# Side-chain swaps in a minibinder against a cyclic nucleotide-binding domain protein

The target is a cyclic nucleotide-binding domain protein from Bacteriovoracales.

Target sequence: MRKLENGNVLTLDKNTVDEISSHADVHTYPLQSNLYYEGQIPVVGYLLLEGHIQLLKNKKVKSVLSKGTLLGVHELMTNSPAQYSAQILPNTKVCFLDKSTILEFIHEHDTEDVGDLFKKLMIS

Starting binder: DELRRLNEDDPSAAMRLYVRLKSLLRQRRRGEPVDDAEMRRYLTVYRRLVPRSFPPNRPFYYEVIREAEAALQ

Predicted complex (target, then binder):
């Protein structure tokens, strides 16, 4: 697992994705949608379950995220503006993660590698 | 109180209330005390915001309205 420099994202292994998604609200976007814009503070984090999300800066696509990628969590938890716009492509499935859910996950995994990775997302 | 600080013209307003309502519903499901008057106030504003919210999210938002209504009856 690694953190992509652009967009403060984290790609999770399948077991972690399955654990998180089994307790979260899942939503499918049939059409292209904007999850958040550059400069905005996201209200929830997102875990990409199927499909693709594009990260844009100055209206240019900088990366395309694949399933298992967690985004918006750093900005949500640090209350900081997003450096990239997040645009969801058609037929993409995500789950929404609020602050309390993320904090509970970190607490439950405090001594594990995945917990450490989530803690790194909370550092400005 | 989050309602007092809420800017209803903020495009994220519906999602902010969604998060608060889901938090209250989770508390109730766990058997924790929930102020029904507070939930009703949040739901009243939320019902007003959802029809003006980002259309792709509306089906998801309406499900929460039904869940909250059931919990309050």
């Amino acid at each position: 697992m690694r953190k992509l420099e652009n967009g403060n994202v984290l790609t999770l292994d399948k077991n972690t994705v399955d654990e998180i998604s089994s307790h979260a609200d899942v939503h499918t976007y049939p059409l292209q949608s904007n999850l958040y814009y550059e400069g905005q503070i996201p209200v929830v984090g997102y875990l990409l379950l199927e499909g693709h999300i594009q990260l844009l800066k100055n209206k240019k696509v900088k990366s395309v995220l694949s399933k298992g990628t967690l985004l918006g969590v750093h900005e949500l938890m640090t209350n900081s503006p997003a450096q990239y716009s997040a645009q969801i492509l058609p037929n993409t499935k995500v789950c929404f993660l609020d602050k309390s859910t993320i904090l509970e996950f970190i607490h439950e995994h405090d001594t594990e590698d995945v917990g450490d990775l989530f803690k790194k997302l909370m550092i400005s | 109180d989050e309602l007092r600080r809420l800017n209803e013209d903020d495009p994220s307003a519906a999602m902010r209330l969604y998060v608060r309502l889901k938090s209250l519903l989770r508390q109730r499901r766990r058997g924790e005390p929930v102020d029904d008057a507070e939930m009703r106030r949040y739901l009243t504003v939320y019902r007003r915001l959802v029809p003006r919210s980002f259309p792709p999210n509306r089906p998801f938002y309406y499900e929460v309205i039904r869940e909250a209504e059931a919990a309050l009856q």

Every structure and binding outcome described here comes from computational prediction, not from measurement.

## F60→L

Can leucine stand in for the phenylalanine at position 60, in the binder's third helix? The swap gives a poorer predicted binder than the starting design, which is our first reference. F60 rests against the target's H27 and F96, while the leucine variant cannot be placed on the target with confidence. Leucine is still hydrophobic, so the likely problem is shape: it lacks a broad, flat face to lay against those rings.

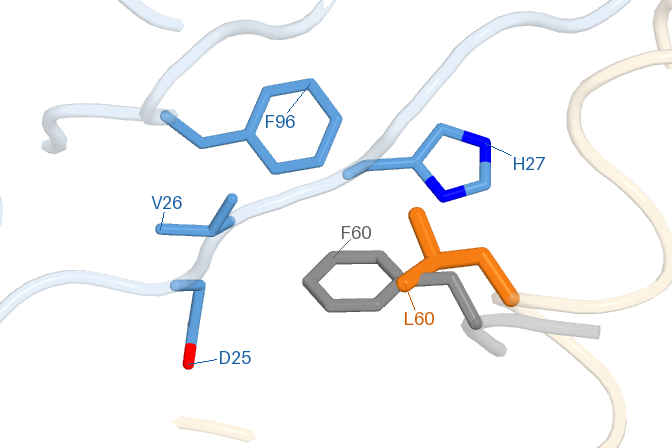
F60→L near the target's D25, V26, H27 and F96, with the old side chain in gray, the new one in orange and target residues in blue. Each close-up shows one of several predicted models, with close polar atoms joined by dashes; the text follows the consensus of the predictions, so the two can differ.

## R16→A

What happens when R16, in the binder's first helix, is trimmed to alanine? Predicted binding is reduced. The arginine lies against the target's V43, and with alanine the position of the binder becomes uncertain. Arginine has a stretch of hydrocarbon beneath its charged tip, and alanine is probably too short to cover the valine in the same way.

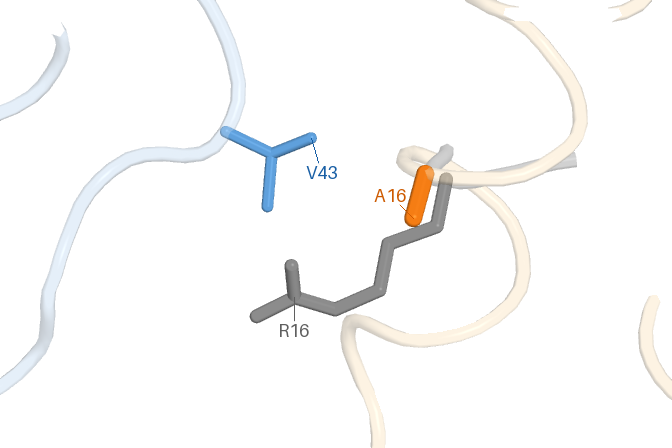
R16→A beside the target's V43.

## Y18→H

Does a smaller ring serve at position 18 of the first helix? Predicted binding is much weaker with histidine. The binder's Y18 both hydrogen bonds to the target's D25 and packs against its F96, and the variant has no reliable docked arrangement. Histidine can donate a hydrogen bond too, but it is shorter and more polar, so it may be unable to do both jobs at once.

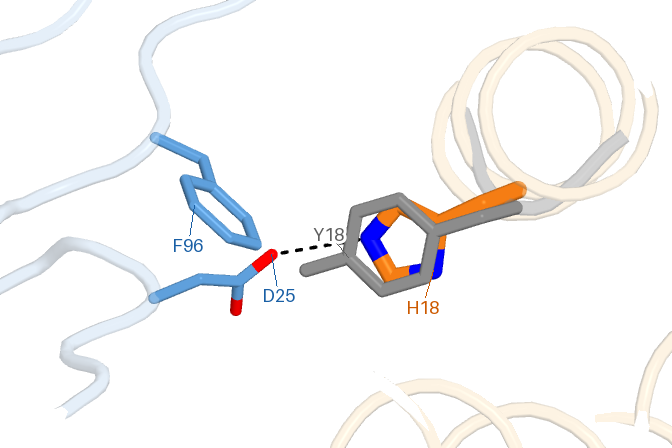
Y18→H with the target's D25 and F96.

## K22→H

How does histidine fare one helical turn along, in place of the binder's K22? It makes a poorer predicted binder. The lysine forms a salt bridge with the target's D25, and the model is unsure where the histidine variant sits. Histidine has less reach and is mostly uncharged at neutral pH, which plausibly makes it a weak partner for the aspartate.

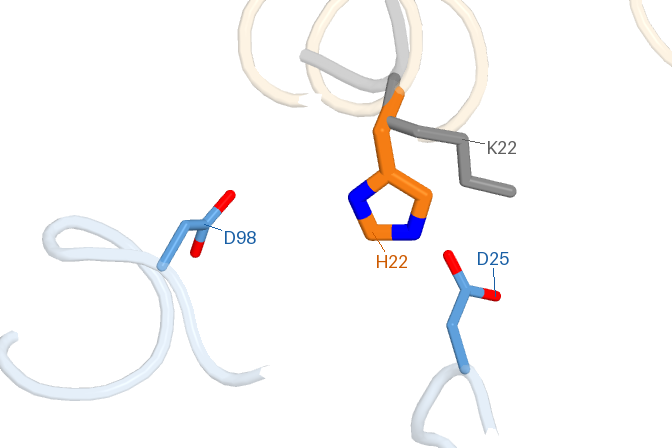
K22→H near the target's D25 and D98.

## R26→F

Can an aromatic ring replace R26, farther along the binder's first helix? Predicted binding drops sharply. In the reference, this arginine makes a salt bridge with the target's D98, whereas the variant yields no trustworthy complex. Phenylalanine offers neither a charge nor a hydrogen bond donor, and its bulky, oily ring seems a poor match for an acidic spot.

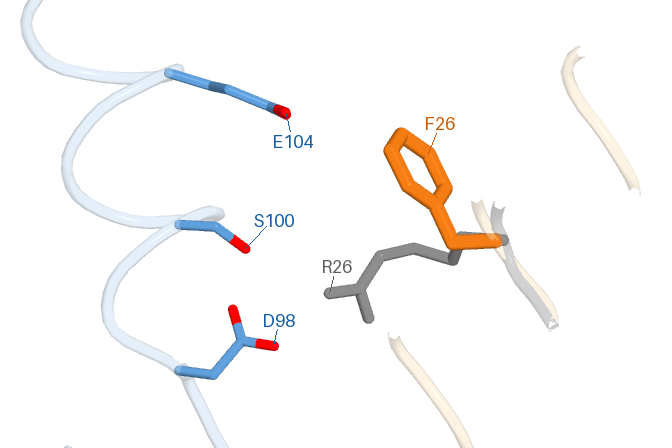
R26→F, with the variant laid onto the earlier design's pose, near the target's D98, S100 and E104.

## K22→E

What if the charge at binder position 22 is reversed? The result is a far poorer predicted binder. Lysine pairs with the target's D25, and with glutamate no dependable binding mode emerges. The swap would put one carboxylate near another, so repulsion may add to the cost of losing the salt bridge.

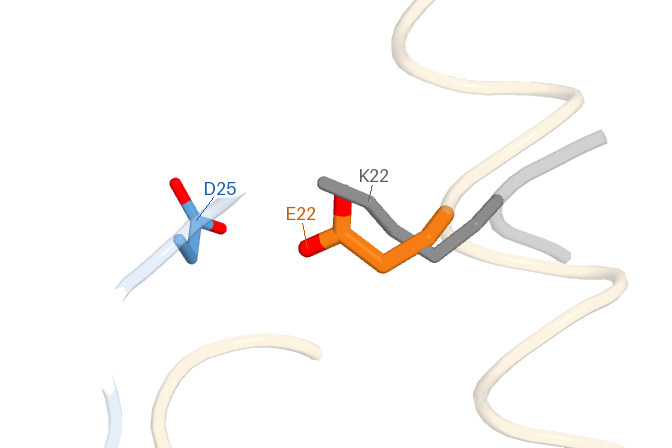
K22→E beside the target's D25.

## R26→Q

Is a neutral, polar side chain enough at binder position 26? Predicted binding is weaker with glutamine. Where arginine bridges to the target's D98, glutamine makes no lasting contact with the target. The penalty is smaller than for phenylalanine, perhaps because an amide is more comfortable in polar surroundings, but both results suggest that the position needs arginine's charge and reach.

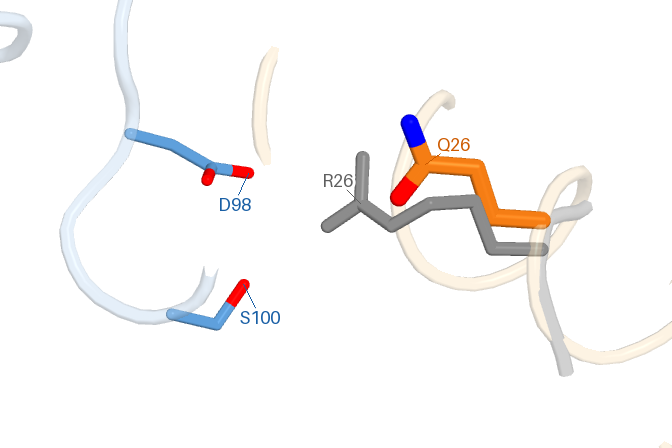
Q26 replacing R26 near the target's D98 and S100.

## K22→Y

Could a tyrosine take over from the binder's K22? Predicted binding is greatly reduced. A hydroxyl could in principle hydrogen bond to the target's D25, lysine's salt-bridge partner, but the variant does not settle convincingly on the target. Tyrosine has no positive charge, and its rigid ring may be hard to fit where a flexible chain lies.

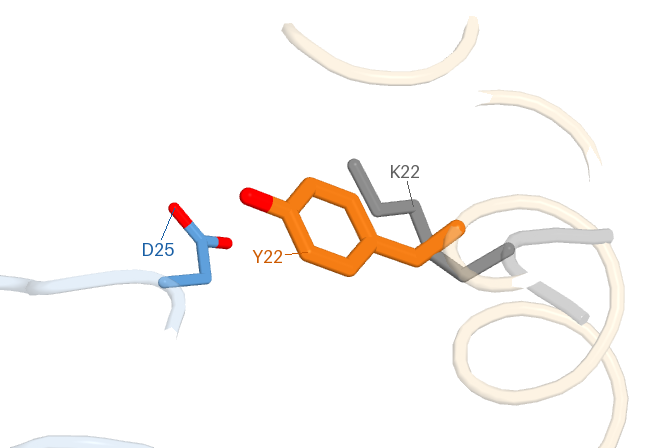
K22→Y next to the target's D25.

## K22→L

How about leucine, a good helix former, at the same position? This too is a poorer predicted binder, though by less than the glutamate and tyrosine variants. Leucine cannot reproduce the salt bridge to the target's D25, and the docking is again uncertain. Histidine, glutamate, tyrosine and leucine all give up lysine's positive charge, which is the simplest explanation for their shared outcome. The starting design is still the reference.

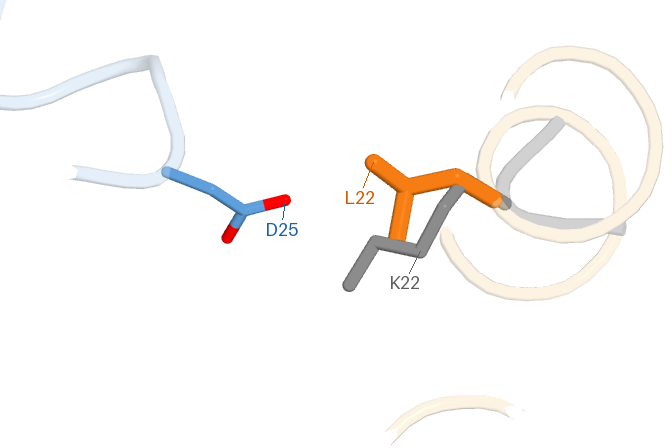
K22→L alongside the target's D25.

## P56→G

What does glycine do in place of P56, at the start of the binder's third helix? Predicted binding is much stronger, and this variant becomes the reference. Proline packs against the target's Y29, while glycine instead makes a backbone hydrogen bond to the target's S33.

The effect spreads beyond the swapped residue. The binder's D10 gains a hydrogen bond to the target's Q40, and its loop residue F54 now lies against the target's L35 and Y36. Proline restricts the backbone and has no amide hydrogen, so glycine may free this segment to settle into a better fit.

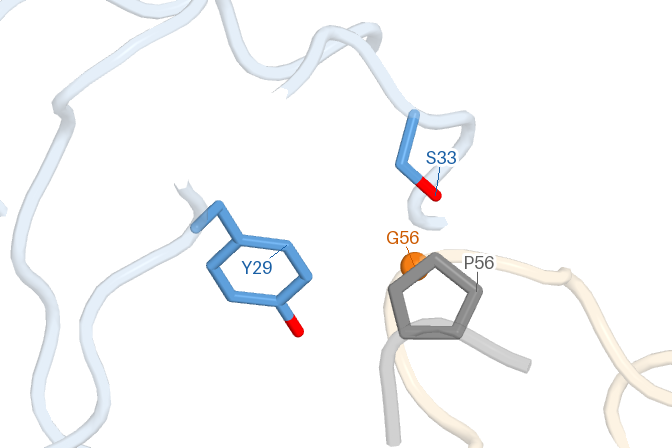
P56→G with the target's Y29 and S33.

## F60→E

With G56 in place, can binder position 60 take an acidic residue? Predicted binding is reduced relative to the new reference. There, F60 packs against the target's H27, Y29 and F96. Glutamate keeps no consistent contact with the target, and the binder docks in a different way. Burying a carboxylate among these rings would mean stripping away its water, a cost that may explain the move.

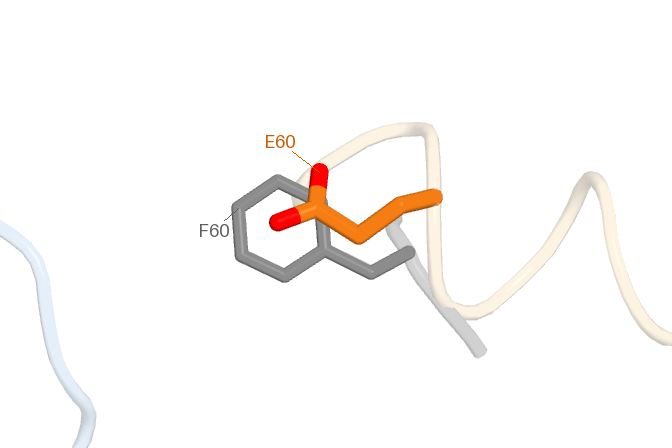
F60→E, with the old binder laid onto the new pose and no target residue close enough to be drawn.

## V19→R

Does arginine suit position 19, in the binder's first helix? It makes a much poorer predicted binder. V19 packs against the target's D98, so a positive charge might look attractive, yet the arginine variant has no credible placement. A likely reason is room: the valine sits amid the helix's other contact residues, where a long side chain could crowd the interface. D98 also already has a partner in the binder's R26.

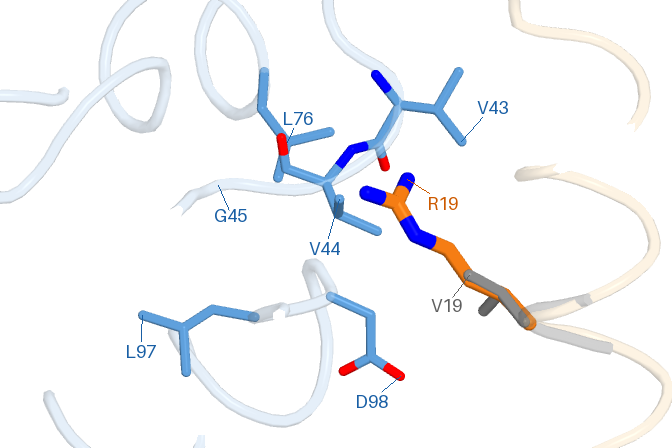
V19→R, with the variant laid onto the earlier design's pose, among the target's V43, V44, G45, L76, L97 and D98.

## F60→V

Would a compact hydrophobic residue do at binder position 60? Predicted binding is far weaker with valine. It still touches the target's H27 and F96 but misses Y29, and the binder's F54 loses its packing on the target's Y36. Valine covers less surface and is less at home in a helix, and either could contribute. Taken with leucine and glutamate, it suggests that this site prefers a full aromatic ring.

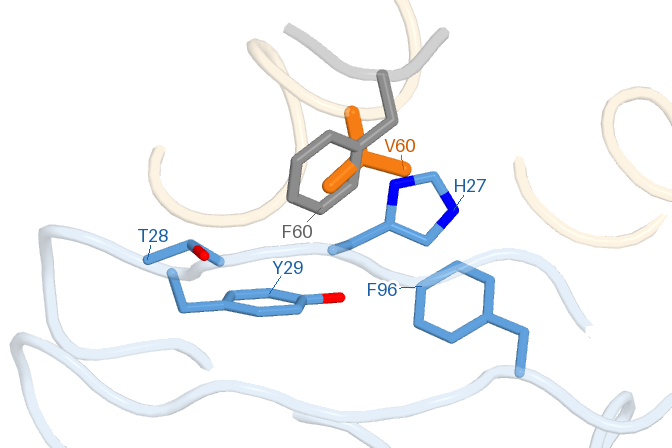
F60→V against the target's H27, T28, Y29 and F96.

## F54→E

What comes of turning F54, in the loop before the binder's third helix, into glutamate? Predicted binding is improved, and the design carrying P56→G + F54→E becomes the reference. Phenylalanine lies along the target's N34, L35, Y36 and Y37. Glutamate concentrates on N34, packing against it and hydrogen bonding to both its side chain and its backbone.

Some contacts go: the binder's D10 and G56 lose their hydrogen bonds to the target's Q40 and S33, and its N57 no longer packs on the target's Y29, though a hydrogen bond still links that pair. Well-aimed polar contacts may suit this stretch better than a spread-out hydrophobic one, but the contacts alone do not fully explain the gain.

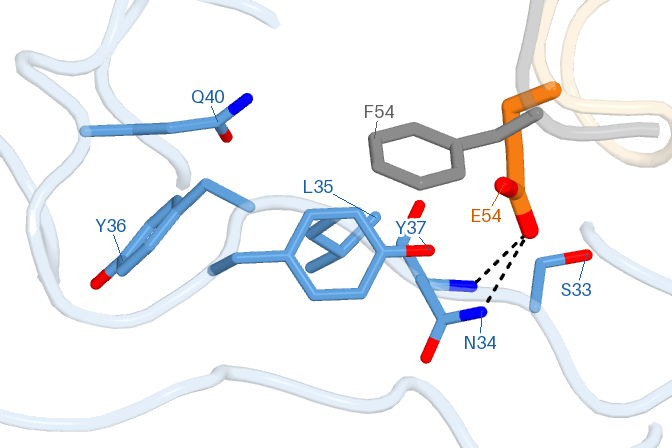
F54→E beside the target's S33, N34, L35, Y36, Y37 and Q40.

## R16→K

Can lysine do the job of the binder's R16? Predicted binding is essentially unchanged, so the reference keeps arginine. Both side chains pack against the target's V43. Set beside the earlier alanine result, this suggests that a long side chain matters more than arginine's particular tip. Both are also positive, so these steps do not separate length from charge.

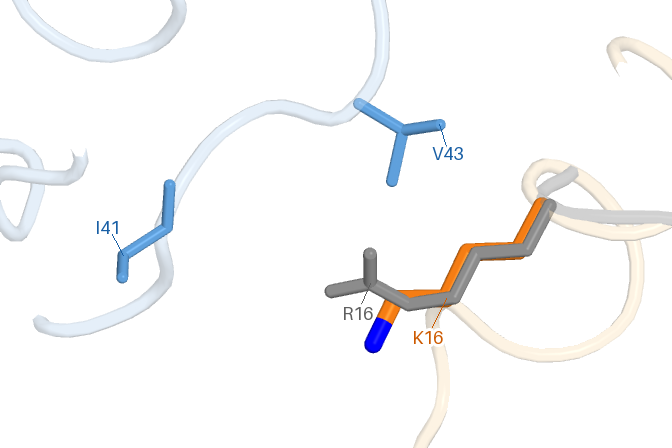
R16→K near the target's I41 and V43.

## S23→H

What does a larger side chain do at position 23 of the binder's first helix? Predicted binding stays about level, and the swap is not carried forward. Serine has no persistent contact with the target, and histidine only grazes the target's S100. So light a touch at the rim of the interface probably adds little.

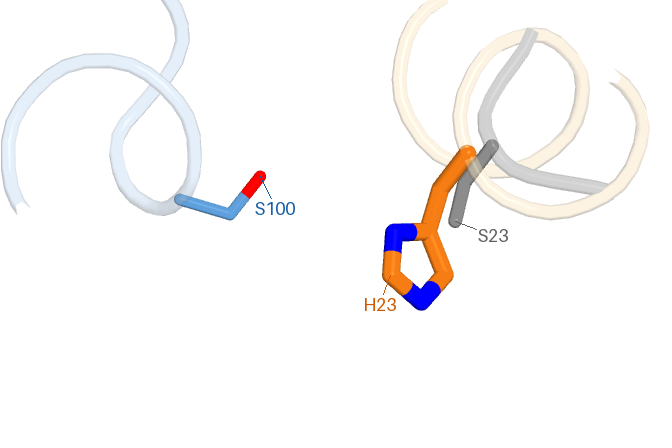
S23→H next to the target's S100.

## Y62→R

Does exchanging tyrosine for arginine at position 62, in the binder's third helix, make a difference? The variant is about as good a predicted binder as the reference, which keeps tyrosine. Neither side chain engages the target in a sustained way, which likely explains why such a large chemical change matters so little.

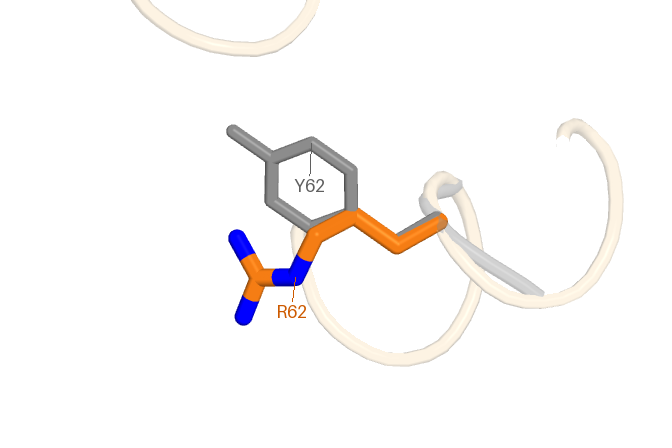
Y62→R, with no target residue close enough to be drawn.

## The final design

The best design overall carries P56→G + F54→E. It is a far better predicted binder than the start, and its interface is modelled with confidence.

Final binder: DELRRLNEDDPSAAMRLYVRLKSLLRQRRRGEPVDDAEMRRYLTVYRRLVPRSEPGNRPFYYEVIREAEAALQ

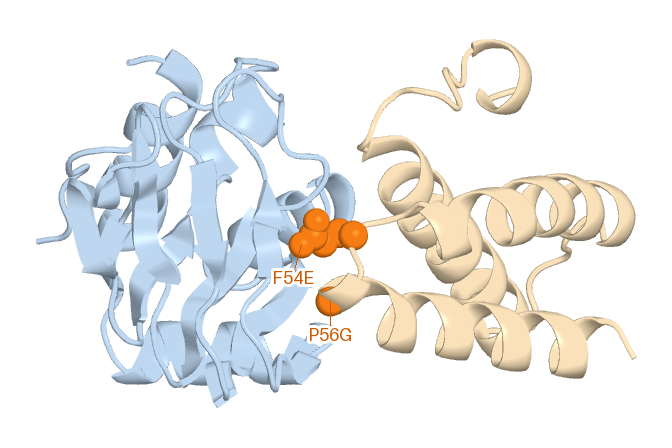
The whole final complex, with the target in pale blue, the binder in pale orange and the side chains that differ from the start as orange spheres.

## What this target wants

The predictions favor hydrophobic packing around the target's F96, flanked by positive charges. On the binder's first helix, M15 covers the target's V43, V44 and F96, although no swap tests it. Position 16 does best with a long side chain, arginine or lysine, against V43. Position 18 favors tyrosine, which in the final design packs on F96 and hydrogen bonds to D25 and H27, and position 19 favors compact valine beside D98. The binder's K22 and R26 supply salt bridges to the target's D25 and D98.

In and just before the third helix, the predictions favor phenylalanine at binder position 60, against the target's H27, Y29 and F96, with N57 hydrogen bonding to Y29. They prefer glycine to proline at 56 and, with that glycine present, glutamate at 54 to engage the target's N34. Binder positions 23 and 62 tolerate the swaps tried there.

The changes to avoid, on these predictions, are removing or reversing the binder's positive charge at 22, removing it at 26, shrinking the side chain at 16 or 18, pushing arginine into 19, and trading the ring at 60 for an aliphatic or acidic group.